Scientist: The target is a NUDIX domain protein from Eubacteriales, possibly just one domain of it, with this sequence: MDQDCGFQKGETWFYYRVAAFIIEEQCLLMAWDPQKAMYVPLGGGVHLHESGTDALRRQVYEETGIHYEVKRLAEVHEHFYEGKTASLTGLTCHEMTLYYLMKSKGKQFWLDPMTSQERHLSLEWLKLEKIHQYPLDPSFPLAWFDRMPREVQYQVFDERDSK

The starting minibinder is: MFDFDDFTPEEQAILLEFSKKFLALRDEYLEFRAAGGTFQEASAYLDEKDGILDEEYFAAKDEIIAKKLQ

A model of the two together, with the target as the first chain:
């Protein structure tokens, strides 16, 4: 059985996930999450038996029907937040996300929302020149897009420190 | 650069026919997974078909754009 890399110890939940930066024609591919009313990156949990890059290629294909290859690791991101779901309620969540820049195909694929996938998320190409104007998930590492640095970045987003 | 909405309904229909073809290949993948195959095995199985479809899609999109620029 395919299980995600994650575990609970005490009141802490740890989760390992991967996410994609897919950039074509100066646009970033994102998914609209109607429940959150915000854009989220493509990706998800890594299965126990697979590498992060294999998981990402799999999840991008399953969400889009389009094969993308990984170009490079862009950012390692740690997110600390309070759990809000039934199984995570009352837990401090520690989410580690590896963000990968995907290899460009040179052009956008148009992914019709009416024919798109089981997850029921609309995929959209967001213009990079206006990227700061979209309602992006606050944990998304938007600062990376200011310079698109060639070196792997490391960031911590700790929501437990609201004081 | 052209957004999807910059295309006529006829041009959009051509491009969306490619969405159907990509999803049909994914359906074939899902059948392979249901039969016990892995994504890694499916990638080897479908890579040629996906590559051909990518080339056909880009050729069709390029032809539409070239016509619009005339």
């Amino acid at each position: 059985m395919d299980q995600d890399c994650g575990f609970q110890k005490g009141e802490t939940w740890f989760y390992y996930r991967v996410a994609a930066f897919i950039i074509e024609e100066q646009c970033l591919l994102m998914a609209w999450d109607p429940q959150k009313a915000m854009y989220v990156p493509l990706g998800g949990g890594v299965h126990l038996h697979e590498s992060g890059t294999d998981a990402l290629r799999r999840q991008v294909y399953e969400e889009t029907g389009i094969h993308y290859e990984v170009k490079r690791l862009a950012e390692v991101h740690e997110h600390f937040y309070e759990g809000k779901t039934a199984s995570l309620t009352g837990l401090t969540c520690h989410e580690m996300t590896l963000y990968y820049l995907m290899k460009s195909k040179g052009k956008q694929f148009w992914l019709d929302p009416m024919t798109s996938q089981e997850r029921h998320l609309s995929l959209e190409w967001l213009k990079l020149e206006k990227i700061h104007q979209y309602p992006l998930d606050p944990s998304f590492p938007l600062a990376w897009f200011d310079r698109m640095p060639r070196e792997v970045q490391y960031q911590v987003f700790d929501e437990r420190d609201s004081k | 650069m052209f957004d999807f909405d910059d295309f006529t309904p006829e041009e959009q229909a051509i491009l969306l026919e490619f969405s159907k073809k990509f999803l049909a290949l994914r359906d074939e993948y899902l059948e392979f997974r249901a039969a016990g195959g892995t994504f890694q095995e499916a990638s080897a199985y479908l890579d040629e078909k996906d590559g051909i479809l990518d080339e056909e899609y880009f050729a069709a999109k390029d032809e539409i754009i070239a016509k619009k620029l005339q």

All the structures and binding outcomes here are computed, not measured. How does F39R affect the thermodynamic favourability of binding?

Colleague: It is predicted to go down. Phe39, in the binder's second helix, rests against the target's Arg57, Arg58, Tyr61 and His67. With arginine there, no reliable binding arrangement emerges. A positive charge probably sits badly beside two target arginines, whereas a neutral ring can lie along them.

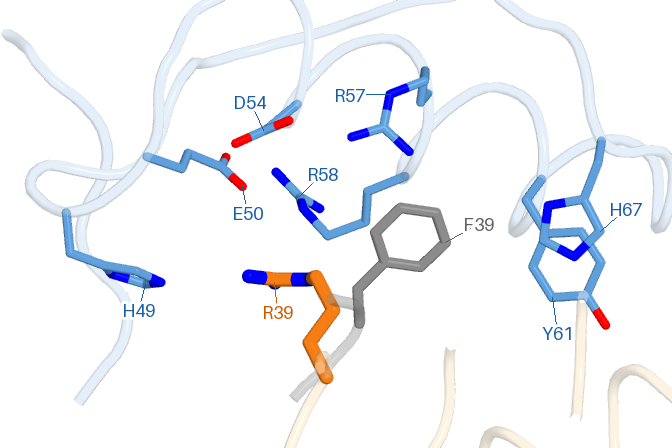
F39R overlaid on the earlier pose near Arg57, Arg58, Tyr61 and His67, with the old side chain gray, the new one orange and target residues blue. The close-ups each come from a single predicted structure, whose polar contacts are dashed; the text follows the consensus of the predictions, so the two can differ.

Scientist: Is R26N a neutral change as far as binding goes?

Colleague: No, it's predicted to be very detrimental. From the first helix, the binder's Arg26 lies against the target's Tyr61 and Glu62, with hydrogen bonds involving its own backbone and that of Glu62. The mutant's placement is uncertain, but asparagine is likely too short to cover the same surface.

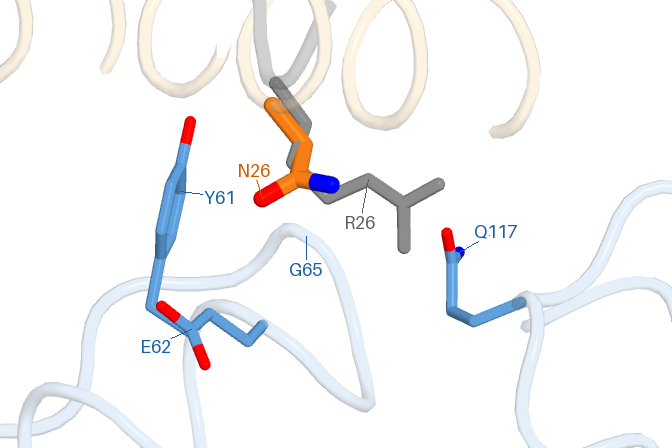
R26N overlaid on the earlier pose, near the target's Tyr61 and Glu62.

Scientist: Would dropping D54R from the panel mean missing a better binder?

Colleague: No, predicted binding declines sharply. The binder's Asp54, in the second helix, forms a salt bridge with the target's Lys105. Reversing the charge presumably turns attraction into repulsion, and the complex no longer has a dependable structure.

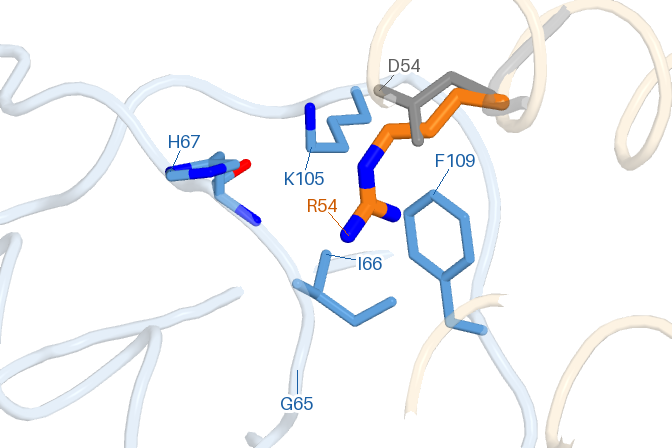
D54R overlaid on the earlier pose, near the target's Lys105 and Phe109.

Scientist: What does F58Y do to the favourability of binding?

Colleague: It is essentially unaffected in the predictions. The binder's Phe58, one turn further along, nestles against the target's Lys105, Lys107 and Phe109. Tyrosine keeps both lysines but loses Phe109, while the binder's Ser19 picks up the target's Asp112. The added hydroxyl seems tolerated without being useful, so the starting design remains the current lead.

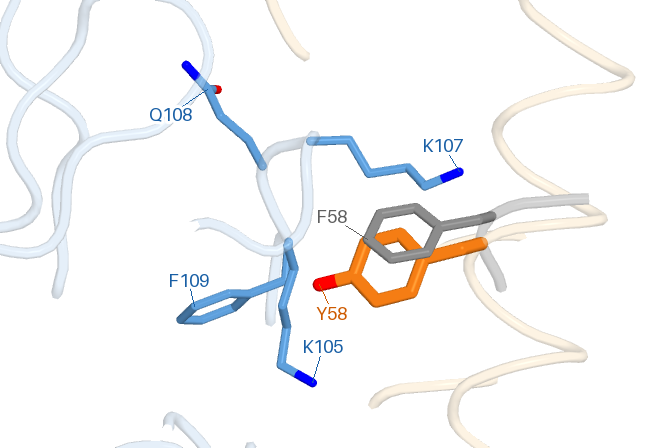
F58Y beside the target's Lys105, Lys107 and Phe109.

Scientist: Is R26S neutral for binding?

Colleague: No, the predicted harm is large, and the binder cannot be placed with confidence. Serine is smaller still than asparagine and probably leaves bare the parts of the target's Tyr61 and Glu62 that arginine covers.

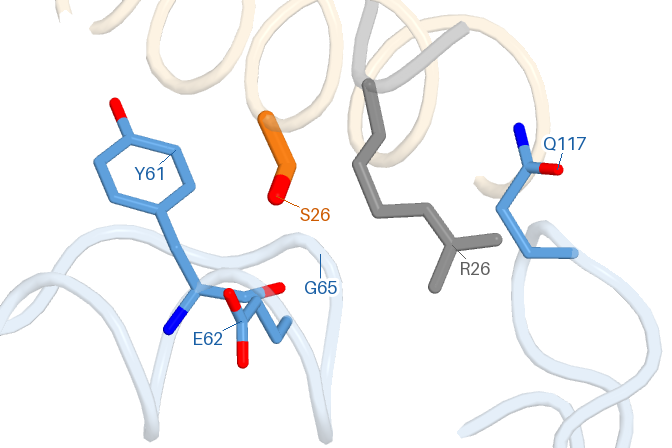
R26S near the target's Tyr61 and Glu62.

Scientist: Suppose I leave out R26E. Do I miss a better binder?

Colleague: No, binding is expected to fall steeply, again with no trustworthy arrangement. Glutamate has more reach than serine, but lacks arginine's hydrogen-bond donors and would bring negative charge close to the target's Glu62.

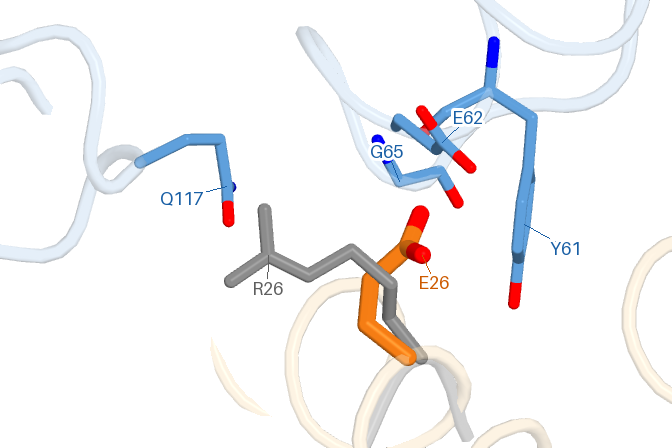
R26E overlaid on the earlier pose, near the target's Tyr61 and Glu62.

Scientist: How is the favourability of binding affected by Y29K?

Colleague: It goes down a long way in the predictions. The binder's Tyr29, in the first helix, leans on the target's Tyr61 and Glu62 and hydrogen-bonds to the latter. Lysine could in principle pair with that glutamate, yet no convincing complex appears. I infer that the broad ring and its hydroxyl suit this spot better than a flexible charge.

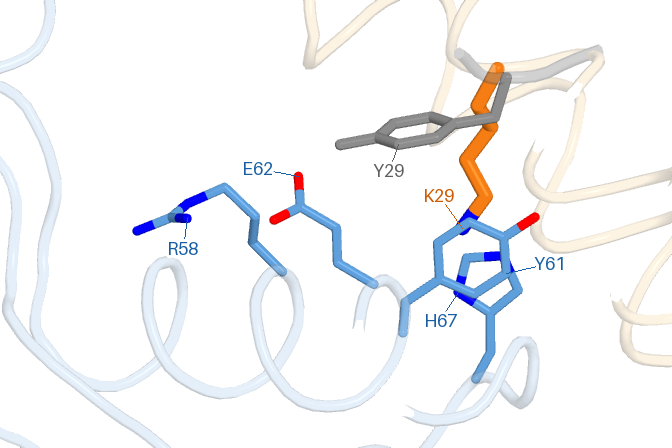
Y29K overlaid on the earlier pose, near the target's Arg58, Tyr61 and Glu62.

Scientist: Does D50K count as a neutral change?

Colleague: No, it's computed to be strongly detrimental. The binder's Asp50, in the second helix, touches and hydrogen-bonds to the target's His67. The lysine mutant's position is unresolved. It may forfeit that bond while putting positive charge near the target's Lys105.

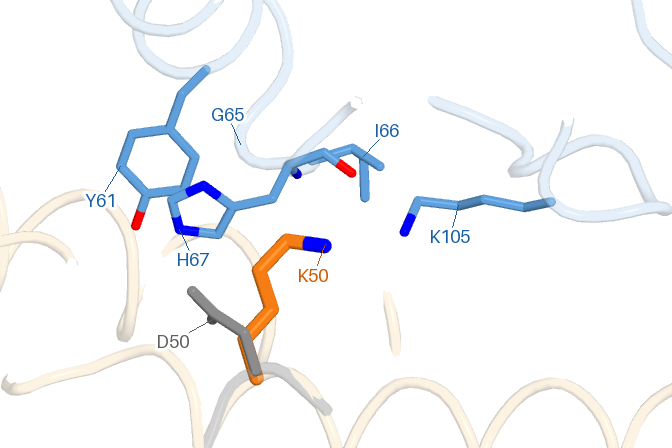
D50K overlaid on the earlier pose, near the target's His67 and Lys105.

Scientist: Would skipping the double mutant, F22M with R26N, cost me a better binder?

Colleague: No, predicted binding is far poorer. The binder's Phe22, in the first helix, sits against the target's Ile66, and Arg26 against Tyr61 and Glu62. The mutant has no reliable fit. Since R26N alone is already very damaging, we can't tell what the methionine does.

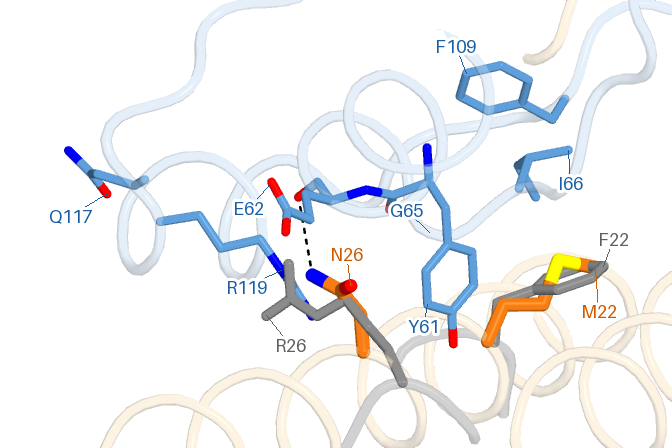
F22M and R26N near the target's Tyr61, Glu62, Ile66 and Phe109.

Scientist: Which way does L23S move the favourability of binding?

Colleague: Sharply down, by prediction. The binder's Leu23, also in the first helix, touches the target's Thr115, and with serine the binding arrangement becomes doubtful. That is a large effect for a modest contact, so leucine may also support the binder's own structure.

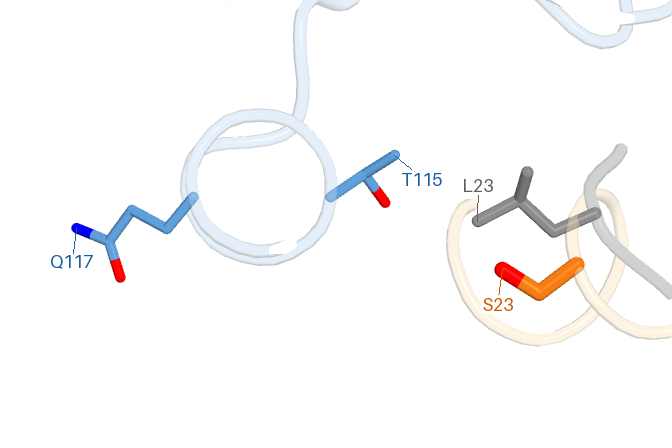
L23S near the target's Thr115 and Gln117.

Scientist: Is R26K neutral as far as binding goes?

Colleague: No, it's predicted to be detrimental, though less so than the other substitutions here. Lysine keeps the charge and much of the length, but still gives no secure placement against the target's Tyr61 and Glu62. That suggests arginine's flat guanidinium group, with its several hydrogen-bond donors, matters too.

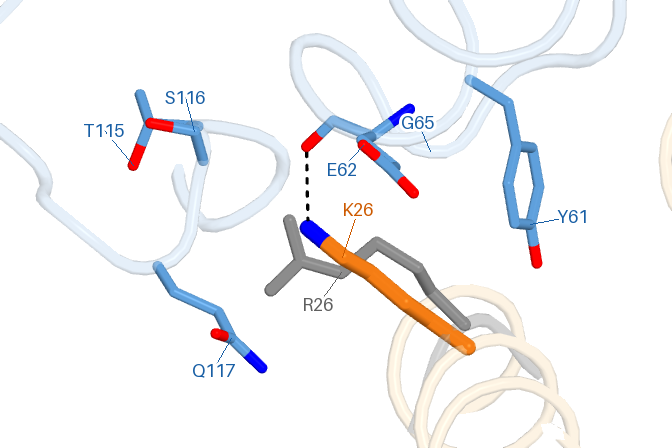
R26K near the target's Tyr61, Glu62 and Thr115.

Scientist: Would I miss a better binder by dropping S43M?

Colleague: Yes, keep it; it's predicted to bind better and becomes the current lead. The binder's Ser43, in the second helix, only grazes the target's His67, whereas methionine reaches both His67 and Tyr61. The binder's Phe39 and Asp50 give up their close contacts with His67, but a long nonpolar side chain against two rings apparently more than compensates.

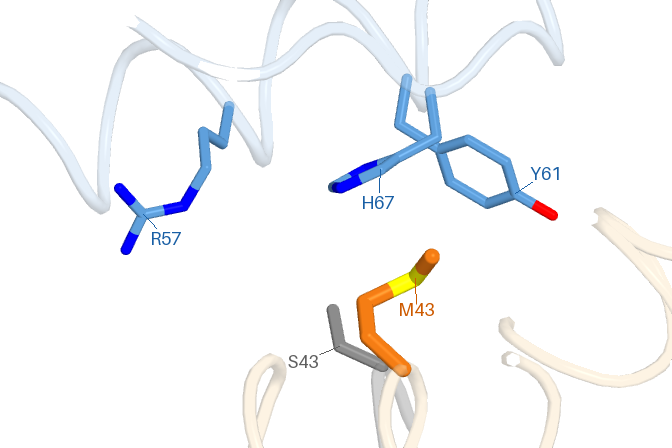
S43M beside the target's Arg57, Tyr61 and His67.

Scientist: On that background, how does D50Q affect the favourability of binding?

Colleague: It is predicted to go up, so this mutant is now the current lead. With Met43 present, the binder's Asp50 only brushes the target's Tyr61 and His67. Glutamine lies against Tyr61 and hydrogen-bonds to it, plausibly because it reaches further without bringing lysine's positive charge. Elsewhere, the binder's Asp47 gains a hydrogen bond to His67 and its Asp54 meets the target's Phe109, while Leu23 loses the target's Thr115.

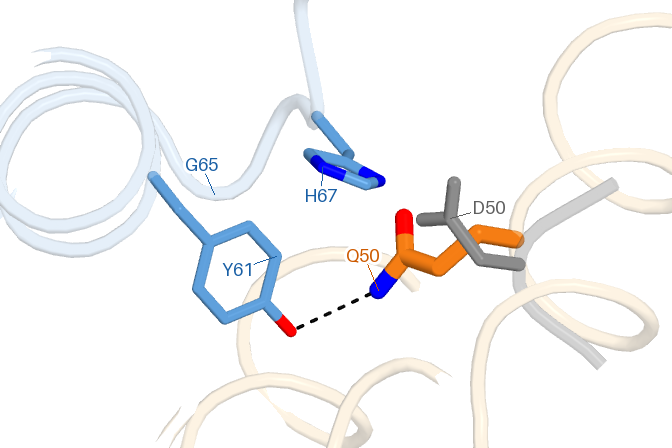
D50Q beside the target's Tyr61, Gly65 and His67.

Scientist: Is F4W a neutral change?

Colleague: Yes, about neutral in the predictions, and it isn't carried forward. The binder's Phe4, in the N-terminal loop, rests on the target's Trp110, and tryptophan does the same. The larger ring seems to add nothing.

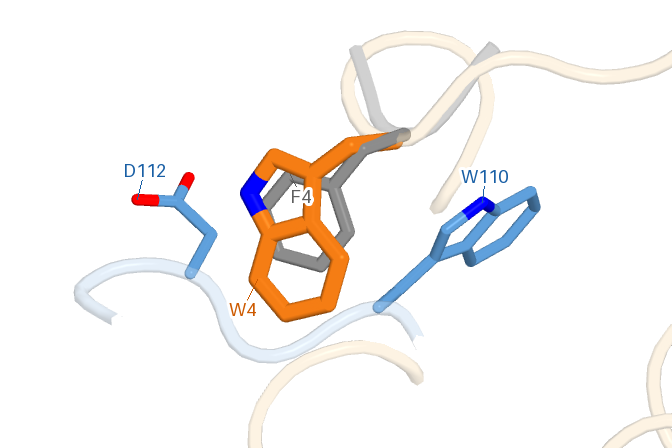
F4W near the target's Trp110 and Asp112.

Scientist: If F2I comes off the panel, do I lose a better binder?

Colleague: No, modelled binding declines. The binder's Phe2, in the same loop, only skims the target's Trp110, and isoleucine makes no lasting contact. A salt bridge appears between the binder's Arg33 and the target's Asp2, so the contacts don't readily explain the decline.

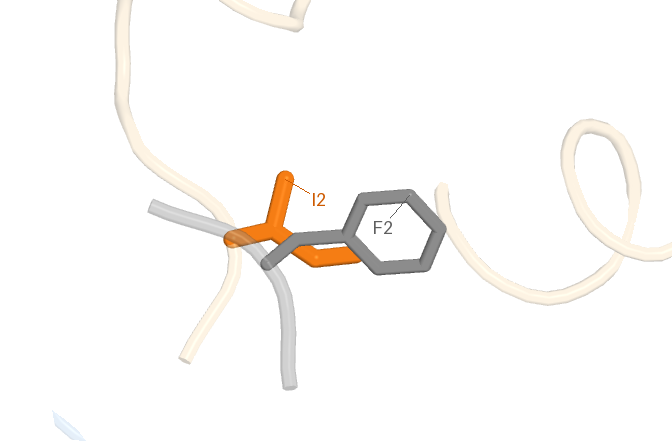
F2I, with no target residue close enough to be drawn.

Scientist: How do Q40S and K61L together affect the favourability of binding?

Colleague: It goes up in the predictions, and both join the current lead. They lie in the second helix. The binder's Gln40 hydrogen-bonds to the target's Asp54, while serine has no steady partner. The binder's Lys61 forms a salt bridge with the target's Glu25, hydrogen-bonds to the Gln108 backbone and touches Trp110; leucine instead lies against Lys107. The binder's Asp47 and Asp54 also lose their recently gained contacts.

Scientist: How do you read that exchange?

Colleague: The contacts alone don't account for the gain. Leucine may suit the hydrocarbon stem of the target's Lys107 and remove a like charge beside it, but neither substitution appears alone, so neither can take the credit.

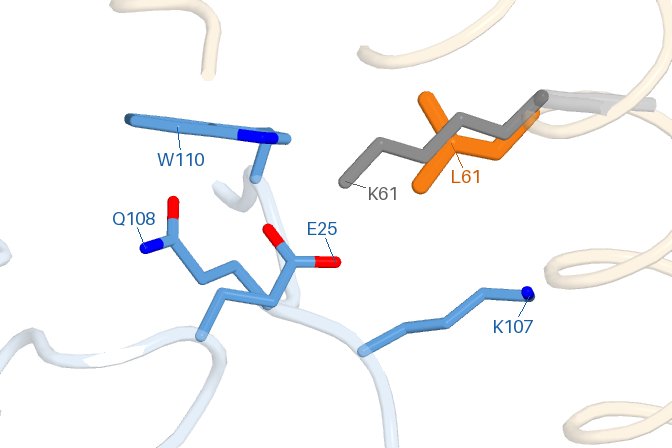
K61L near the target's Glu25, Lys107, Gln108 and Trp110.

Scientist: Is L23Q neutral for binding?

Colleague: No, it's predicted to be highly detrimental, even though the binder's Leu23 now has no persistent target contact and glutamine just grazes Thr115. Elsewhere, the binder's Phe7, Phe22 and Arg26 stop resting on the target's Trp110, Phe109 and Tyr61, respectively. The binder's Gln50 gains a hydrogen bond to the target's Gly65 backbone, and its Asp62 settles against Lys107, evidently not enough to compensate. As with serine, a polar residue here may disturb how the first helix sits.

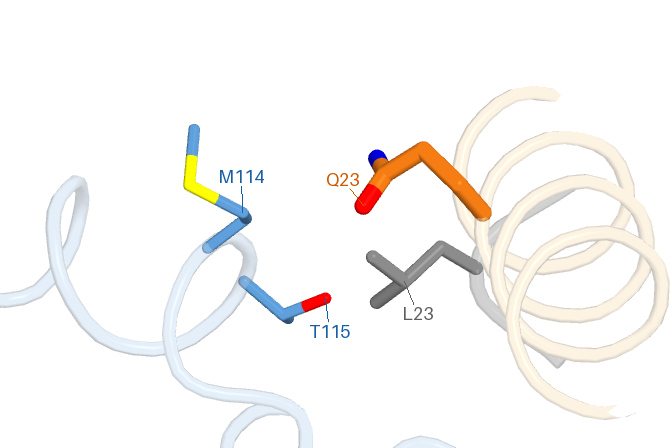
L23Q near the target's Met114 and Thr115.

Scientist: Would dropping Y57V mean missing a better binder?

Colleague: No, binding is expected to weaken. The binder's Tyr57, in the second helix, lies against the target's Phe109 and hydrogen-bonds to the backbone at Gln108 and Trp110. Valine keeps none of this, presumably because it is short and has no hydroxyl.

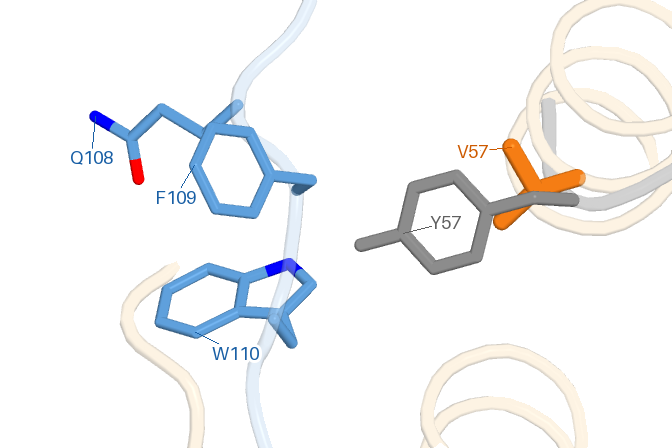
Y57V near the target's Gln108, Phe109 and Trp110.

Scientist: Which design comes out best overall?

Colleague: The one carrying Q40S, S43M, D50Q and K61L. It is predicted to bind far better than the start, with a confidently modelled interface. Its sequence is: MFDFDDFTPEEQAILLEFSKKFLALRDEYLEFRAAGGTFSEAMAYLDEKQGILDEEYFAALDEIIAKKLQ

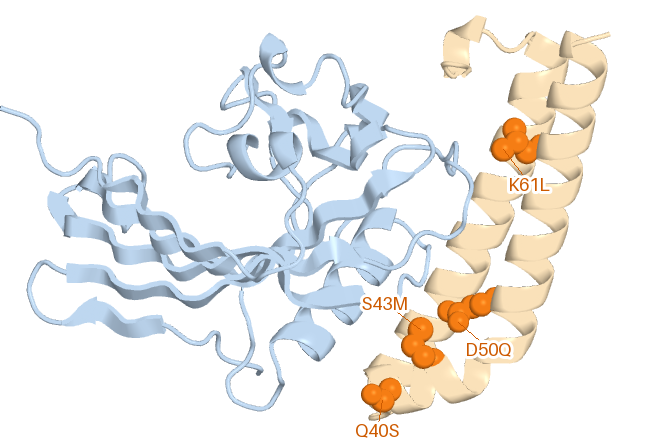
The final complex, with the target pale blue, the binder pale orange and the side chains that differ from the start as orange spheres.

Scientist: So what does this target want from a binder?

Colleague: The predictions favour covering two regions. Around the target's Tyr61, Glu62 and His67, they favour arginine at binder position 26, tyrosine at 29, phenylalanine at 39 and a long nonpolar side chain such as methionine at 43. Glutamine is preferred at 50 alongside that methionine, although its hydrogen bond to Tyr61 doesn't persist in the final model.

Along the target's loop from Lys105 to Trp110, they favour an acid at binder position 54, a tyrosine at 57 that reaches the backbone, and aromatic rings at 4 and 58, where either ring tried does about equally well. Leucine at 61 and serine at 40 are supported only as a pair.

They disfavour positive charge at 39, 50 or 54, lysine at 29, valine at 57, and every replacement tried for Arg26. They also favour keeping Phe2 and avoiding polar residues in place of Leu23, so even a side chain that hardly meets the target can matter to predicted binding.